Engineer: The starting design is a 76-residue minibinder with this sequence: MTAAEVAAEKLREKGFDAELVPLDEDDKKEVALIVEVRLKNGTTYRFIFIYDEDEEADDEEVEQLKLLLEHIKLVQ

Its target is a DNA cytosine methyltransferase from Bacillota, possibly a single domain of it: MEQIRITKEMRYADGKDGKANDLIRPRFFVWENVPGAFSSQNGEDFKAVLEESIRIADHTVSVPRPAGGVWKSAGCILGREFSLAWRVLDAQYWGVAQRRKRIFLVADFGGHTAPKILFEQDRLLGNT

How does the binder sit?

Analyst: All structures and binding outcomes here are computed predictions, not measurements. The binder's third strand pairs with a target strand, Arg46 and Ile48 forming backbone hydrogen bonds with target Leu78 and Cys76, respectively. Its second helix lays Leu68, His71 and Ile72 against Pro64 in a target loop. Binder Phe49 and Tyr51 rest against target Lys72, which also forms salt bridges with binder Glu55 and Glu61.

Engineer: Round one changes the binder's leucine 23 to methionine and isoleucine 48 to arginine. What happens?

Analyst: Leu23, on the first strand, has no lasting target contact, while Ile48 lies against target Cys76 and Leu78. The pair is a predicted loss, with no reliable placement on the target. A charge may suit that nonpolar patch poorly, but the mutations' effects can't be separated.

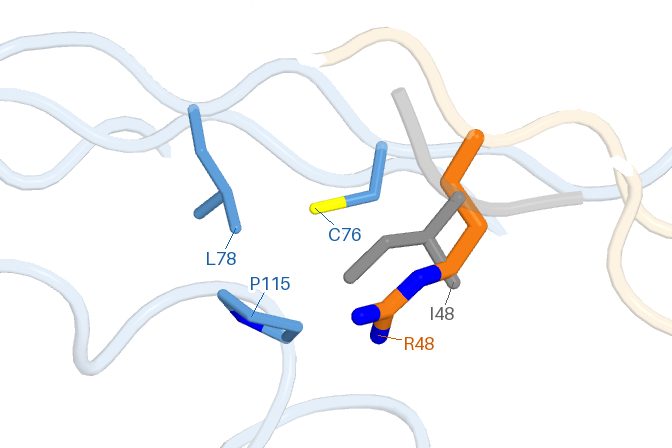
Isoleucine 48 to arginine, with the old side chain gray, the new one orange, and target Cys76, Leu78 and Pro115 blue. Here and below, any dashes link polar atoms that lie close in one sampled model; the description keeps to bonds found in a majority of the models.

Engineer: What about valine 21 to glycine with isoleucine 72 to lysine?

Analyst: Val21, on the first strand, makes no consistent contact; Ile72 touches target Pro64. This variant is expected to be a weaker binder than the start, and its position is uncertain. Glycine could loosen the strand, or lysine could spoil a nonpolar contact.

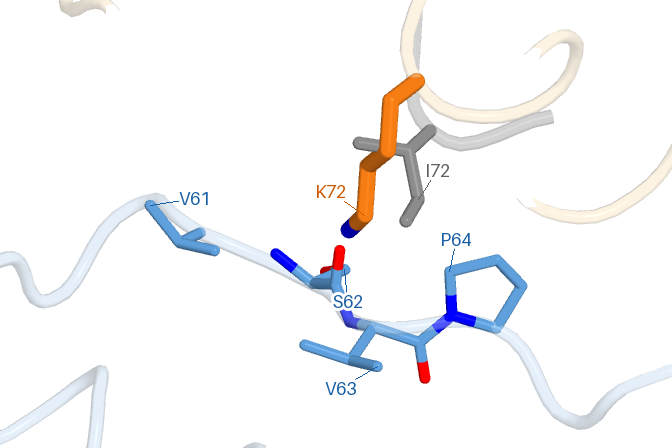
Isoleucine 72 to lysine, overlaid on the earlier pose, beside target Val61, Ser62, Val63 and Pro64.

Engineer: And histidine 71 to valine?

Analyst: His71 also leans on target Pro64. Replacing it brings a predicted loss. No dependable complex emerges, but valine may be too short to reach the proline, and it tends to fit helices poorly.

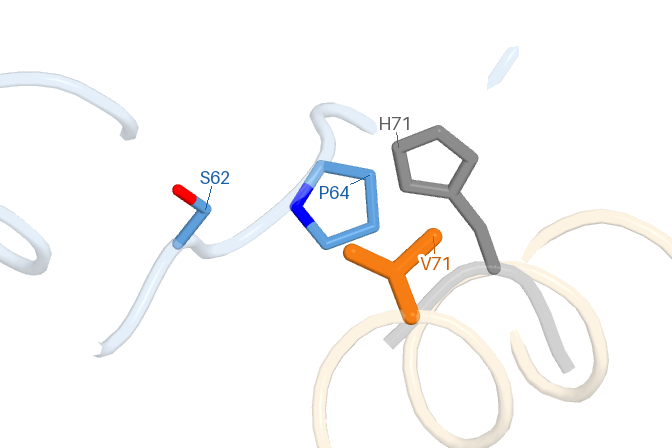
Histidine 71 to valine, with target Ser62 and Pro64.

Engineer: Round four takes isoleucine 48 to leucine. How does that fare?

Analyst: Ile48 sits in the paired strand, against target Cys76 and Leu78. Leucine is expected to make a weaker binder, with no settled placement. Since it is just as nonpolar, shape probably matters: isoleucine branches next to the backbone, which favors strands, and neither leucine nor arginine does.

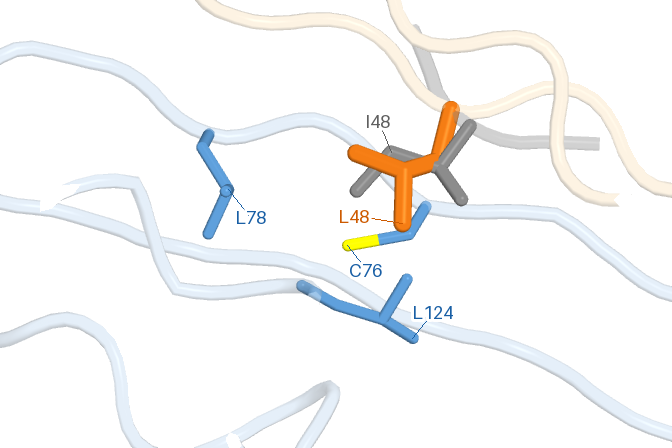
Isoleucine 48 to leucine, with target Cys76, Leu78 and Leu124.

Engineer: What does leucine 23 to valine do?

Analyst: Leu23 has no regular partner on the target in the starting design. The mutation is a predicted loss and leaves the docking uncertain. The contacts don't explain why. The start remains the running best.

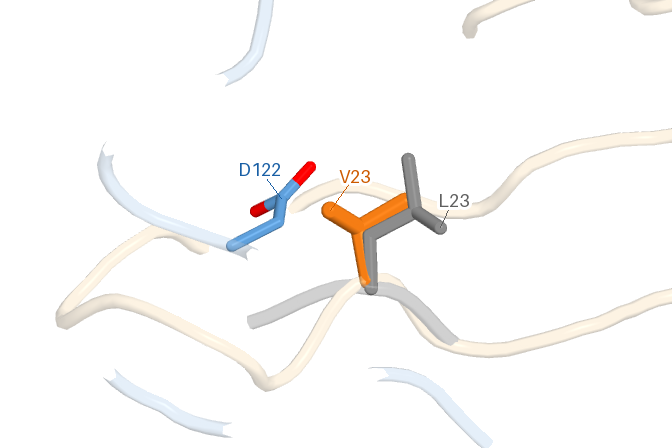
Leucine 23 to valine, overlaid on the earlier pose, near target Asp122.

Engineer: Next is glutamine 64 to serine. Where is that?

Analyst: On the second helix, where Gln64 touches target Ala67 and hydrogen-bonds to its backbone. Serine gives a large predicted gain, making this the running best. It keeps the hydrogen bond without the packing, and binder Thr43 now rests against target Arg80. A shorter side chain may let the helix settle more comfortably beside the loop.

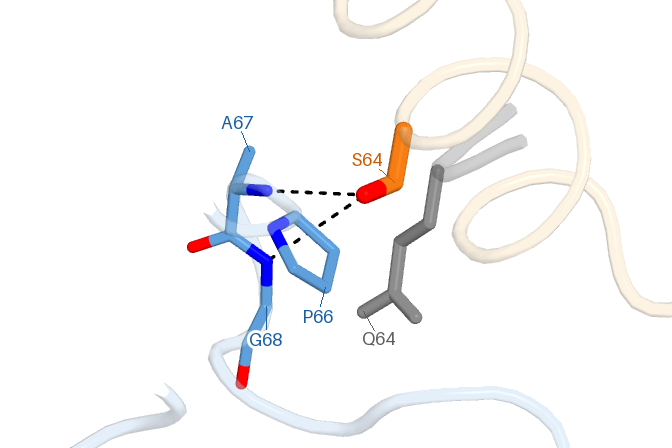
Glutamine 64 to serine, with target Pro66, Ala67 and Gly68.

Engineer: With Ser64 carried forward, what about lysine 28 to threonine plus alanine 32 to leucine?

Analyst: Both are on the second strand. Lys28 has no persistent contact, and Ala32 only grazes target Leu124. The variant is expected to be a much weaker binder and can't be placed reliably. Leucine might crowd the interface or the binder's own fold, though either mutation could be responsible.

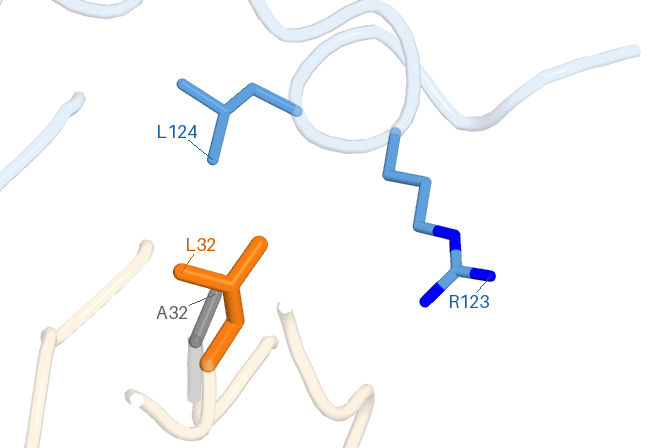
Alanine 32 to leucine, with target Arg123 and Leu124.

Engineer: How does phenylalanine 47 to leucine compare?

Analyst: Phe47, on the third strand, presses against target Ile77. The predicted loss is large. Leucine only brushes target Cys76 and Ile77. Binder Glu61 gains packing against target Lys72, but binder Tyr45 and Leu68 lose target Leu78 and Trp71, respectively. The ring probably fills space that leucine can't, helping to seat its neighbors.

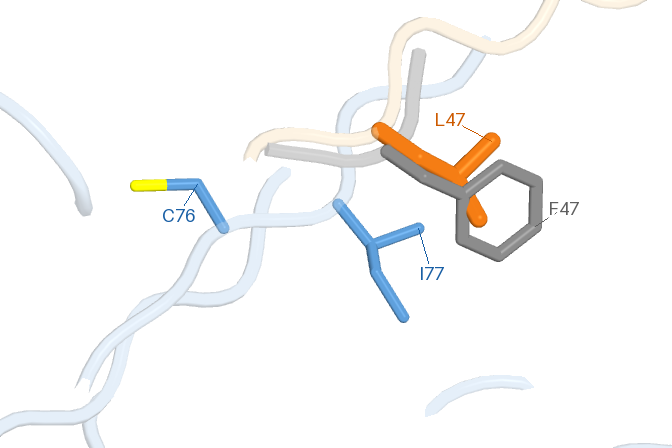
Phenylalanine 47 to leucine, with target Cys76 and Ile77.

Engineer: Round nine combines tyrosine 45 to arginine and serine 64 to asparagine. What follows?

Analyst: Tyr45, on the third strand, covers target Ile54, Val61, Ile77, Leu78 and Gly79 and hydrogen-bonds to Asp58. Ser64 bonds to the backbone of target Ala67. Together the mutations give a predicted loss. Arg45 forms a salt bridge with Asp58 but keeps only Ile77 from that patch, while Asn64 touches Ala67 without the bond. The new charge pairs, including binder Glu30 with target Arg87, apparently don't make up for what is lost.

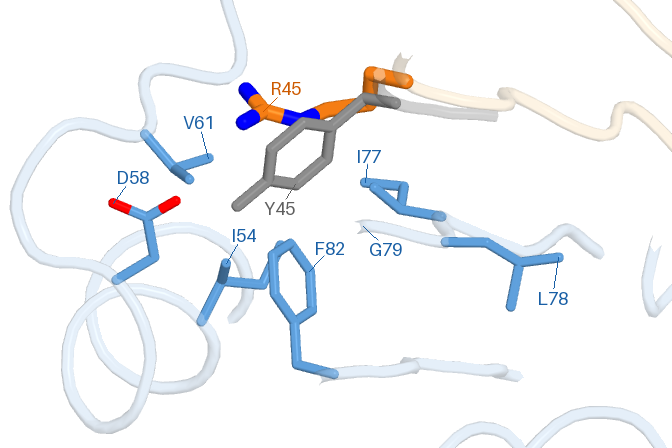
Tyrosine 45 to arginine, with target residues including Ile54, Asp58, Val61 and Ile77.

Engineer: And tyrosine 45 to glutamine with glutamate 61 to lysine?

Analyst: Tyr45 covers that same patch, and Glu61, on the second helix, pairs with target Lys72. A much weaker binder is expected, with no trustworthy arrangement. Putting a positive charge beside Lys72 is a plausible cause, but this round doesn't isolate it.

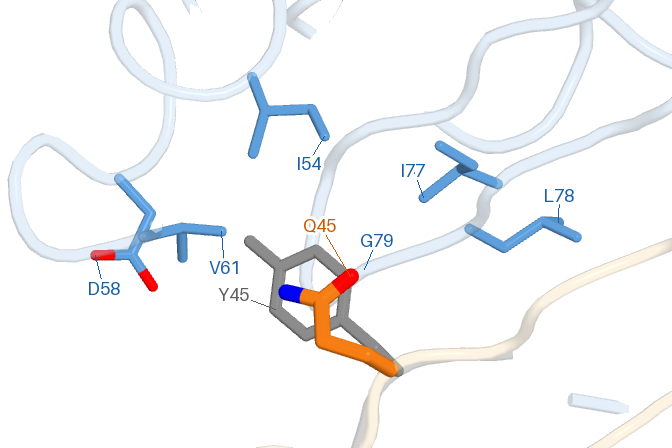
Tyrosine 45 to glutamine, overlaid on the earlier pose, with target residues including Ile54, Asp58, Val61 and Ile77.

Engineer: What about leucine 67 to glutamine?

Analyst: Leu67 is on the second helix, with no stable target contact. Predicted binding is about the same, so the running best keeps leucine. Glutamine just skims target Ala67, suggesting a position at the rim of the interface.

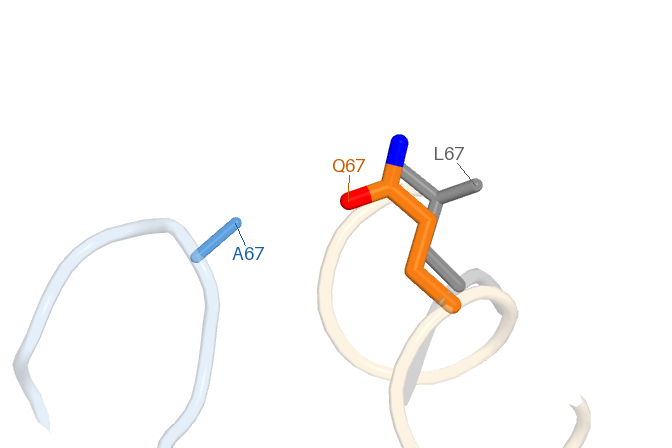
Leucine 67 to glutamine, with target Ala67.

Engineer: Round twelve has tyrosine 45 to asparagine and glutamine 76 to asparagine. How does it go?

Analyst: Tyr45 has its broad patch, while Gln76, at the binder's end, lightly touches target Thr60, Val61 and Ser62. This design is expected to be a stronger binder and becomes the running best, carrying both mutations forward. Asn45 touches only target Leu78, and Asn76 lies against Ser62 and hydrogen-bonds to its backbone.

Elsewhere, binder Glu30 pairs with target Arg87 and binder Ile34 meets target Leu124. Binder Ser64 loses its bond to target Ala67, and binder Thr43 and Leu68 lose their packing against target Arg80 and Trp71. The binder seems to reseat itself, and neither mutation can take the credit alone.

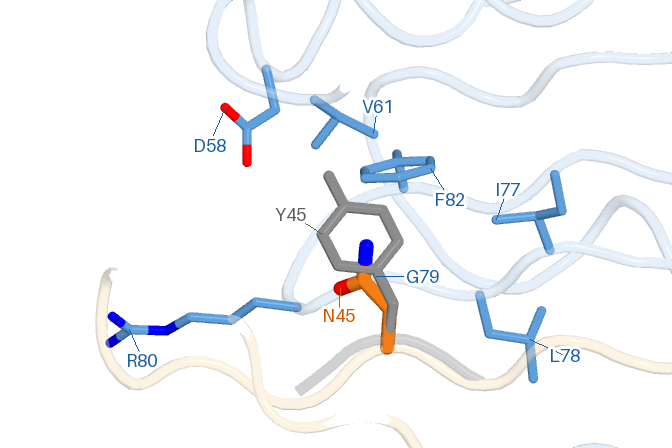
Tyrosine 45 to asparagine, with target residues including Asp58, Val61, Ile77 and Leu78.

Engineer: What happens with tyrosine 51 to leucine?

Analyst: Tyr51, on the third strand, lies against target Lys72. The result is a large predicted loss, without a clear bound position. A flat aromatic ring can support lysine's carbon chain and attract its charge, which leucine probably can't match.

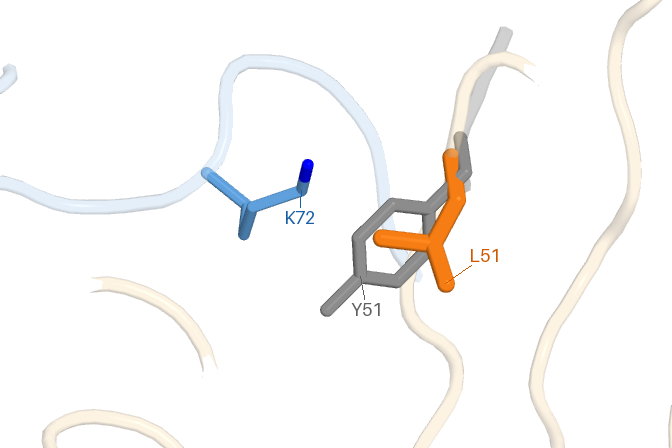
Tyrosine 51 to leucine, overlaid on the earlier pose, with target Lys72.

Engineer: And isoleucine 50 to valine together with serine 64 to valine?

Analyst: Ile50 shares a backbone hydrogen bond with target Ala74 and nestles against Ala74 and Phe119. Ser64 now only grazes target Pro66 and Ala67. The variant is expected to be a far weaker binder. It docks differently, with Val50 on target Glu2 and Gln3 and Val64 on target Phe104. Trimming the strand contact or removing serine's hydroxyl might each undermine the earlier fit.

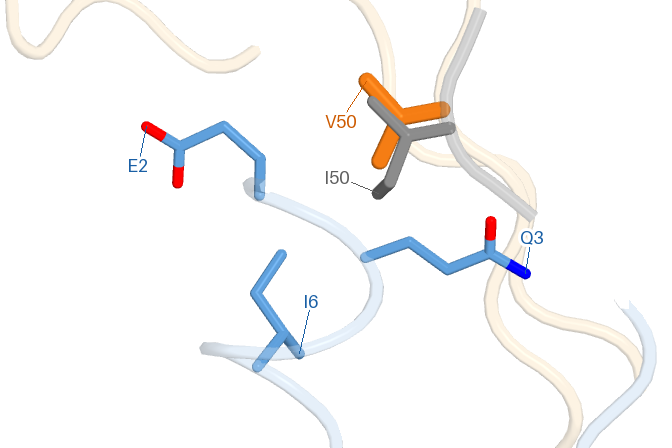
Isoleucine 50 to valine, with the old binder overlaid on the new pose, near target Glu2, Gln3 and Ile6.

Engineer: Round fifteen is leucine 23 to tyrosine. What is that leucine doing by now?

Analyst: In the running best it contacts target Gln121 and Leu124. Tyrosine brings a large predicted loss, and the placement becomes doubtful. With valine also unfavorable earlier, and methionine part of a losing pair, leucine's particular size and shape may matter, to the binder's fold or to the interface.

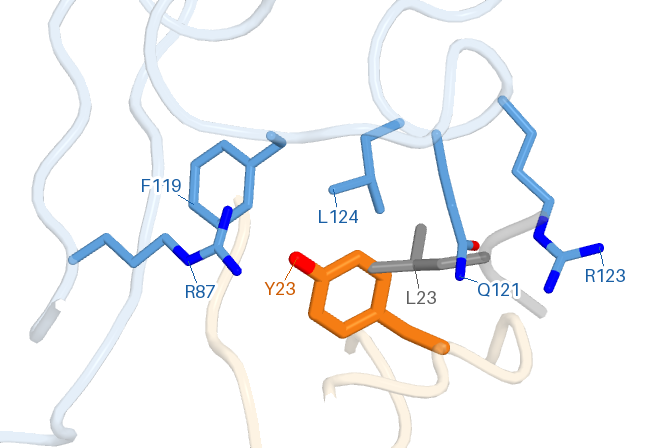
Leucine 23 to tyrosine, with target Arg87, Phe119, Gln121, Arg123 and Leu124.

Engineer: How about proline 22 to glutamine?

Analyst: Pro22, on the first strand, hydrogen-bonds through its backbone to target Arg123. Expected binding is essentially unchanged, and proline stays. Glutamine makes the same bond, presumably because a backbone contact depends little on the side chain.

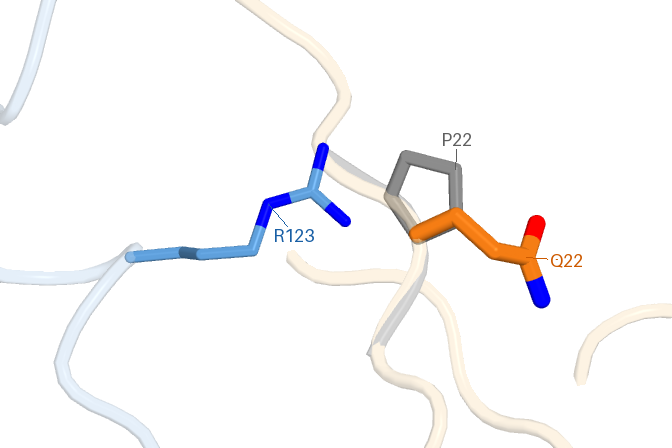
Proline 22 to glutamine, with target Arg123.

Engineer: What comes of glutamate 25 to isoleucine with tyrosine 51 to phenylalanine?

Analyst: Glu25, on the first strand, sits near target Glu120, another negative charge, and Tyr51 rests on target Lys72. This is a predicted gain and the new running best. Ile25 meets target Phe119, and Phe51 keeps the Lys72 contact. Binder Asp26 replaces Glu30 as the partner of target Arg87, binder Phe49 reaches target Trp86, and binder Asp24 loses its salt bridge to target Arg123. Trading repulsion for nonpolar contact while keeping a ring at 51 could explain the gain, though the mutations' shares are unknown.

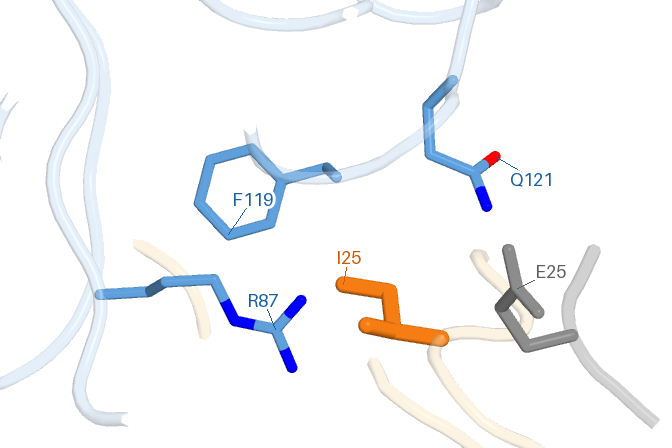
Glutamate 25 to isoleucine, with the old binder overlaid on the new pose, near target Arg87, Phe119 and Gln121.

Engineer: Which design is best overall?

Analyst: That one, which is expected to be a much stronger binder than the start and has a confidently modelled interface. It carries glutamate 25 to isoleucine, tyrosine 45 to asparagine, tyrosine 51 to phenylalanine, glutamine 64 to serine and glutamine 76 to asparagine.

Its sequence is: MTAAEVAAEKLREKGFDAELVPLDIDDKKEVALIVEVRLKNGTTNRFIFIFDEDEEADDEEVESLKLLLEHIKLVN

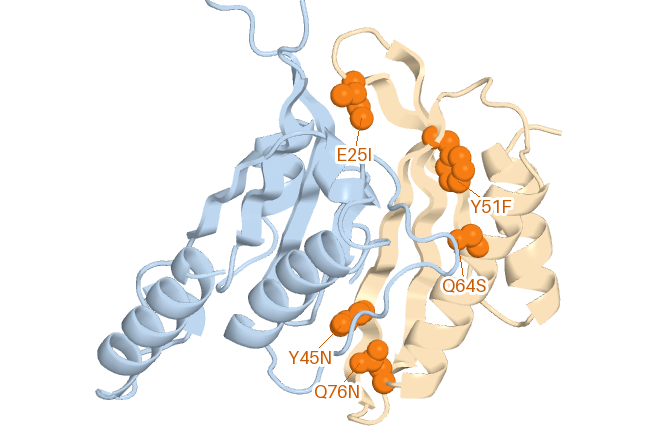
The final complex, with the target pale blue, the binder pale orange and side chains that differ from the start as orange spheres.

Engineer: So what does this target want from a binder?

Analyst: The predictions favor a strand whose positions 46, 48 and 50 pair with the backbone of target Leu78, Cys76 and Ala74. Along it they prefer phenylalanine at 47 against target Ile77, isoleucine at 48, and an aromatic ring at 51 against target Lys72, with binder Glu55 supplying an opposite charge. Isoleucine at 50 is supported only by a paired mutation.

On the helix, they favor keeping Leu68, His71 and Ile72 around target Pro64, and a small polar serine at 64, which ends up bonded to the backbone of target Gly68. On the first strand, they favor leucine at 23 against target Gln121 and Leu124. Binder Ile25 by target Phe119, Asn45 by target Leu78 and Asn76 by target Ser62 also fit, though each arrives with another mutation.

The predictions argue against replacing the rings at 47, 51 or 71 with smaller aliphatic side chains, and against reshaping 23 or 48. More tentatively, they disfavor placing a charge on the nonpolar contacts at 48 and 72, or a like charge beside target Lys72 or Glu120.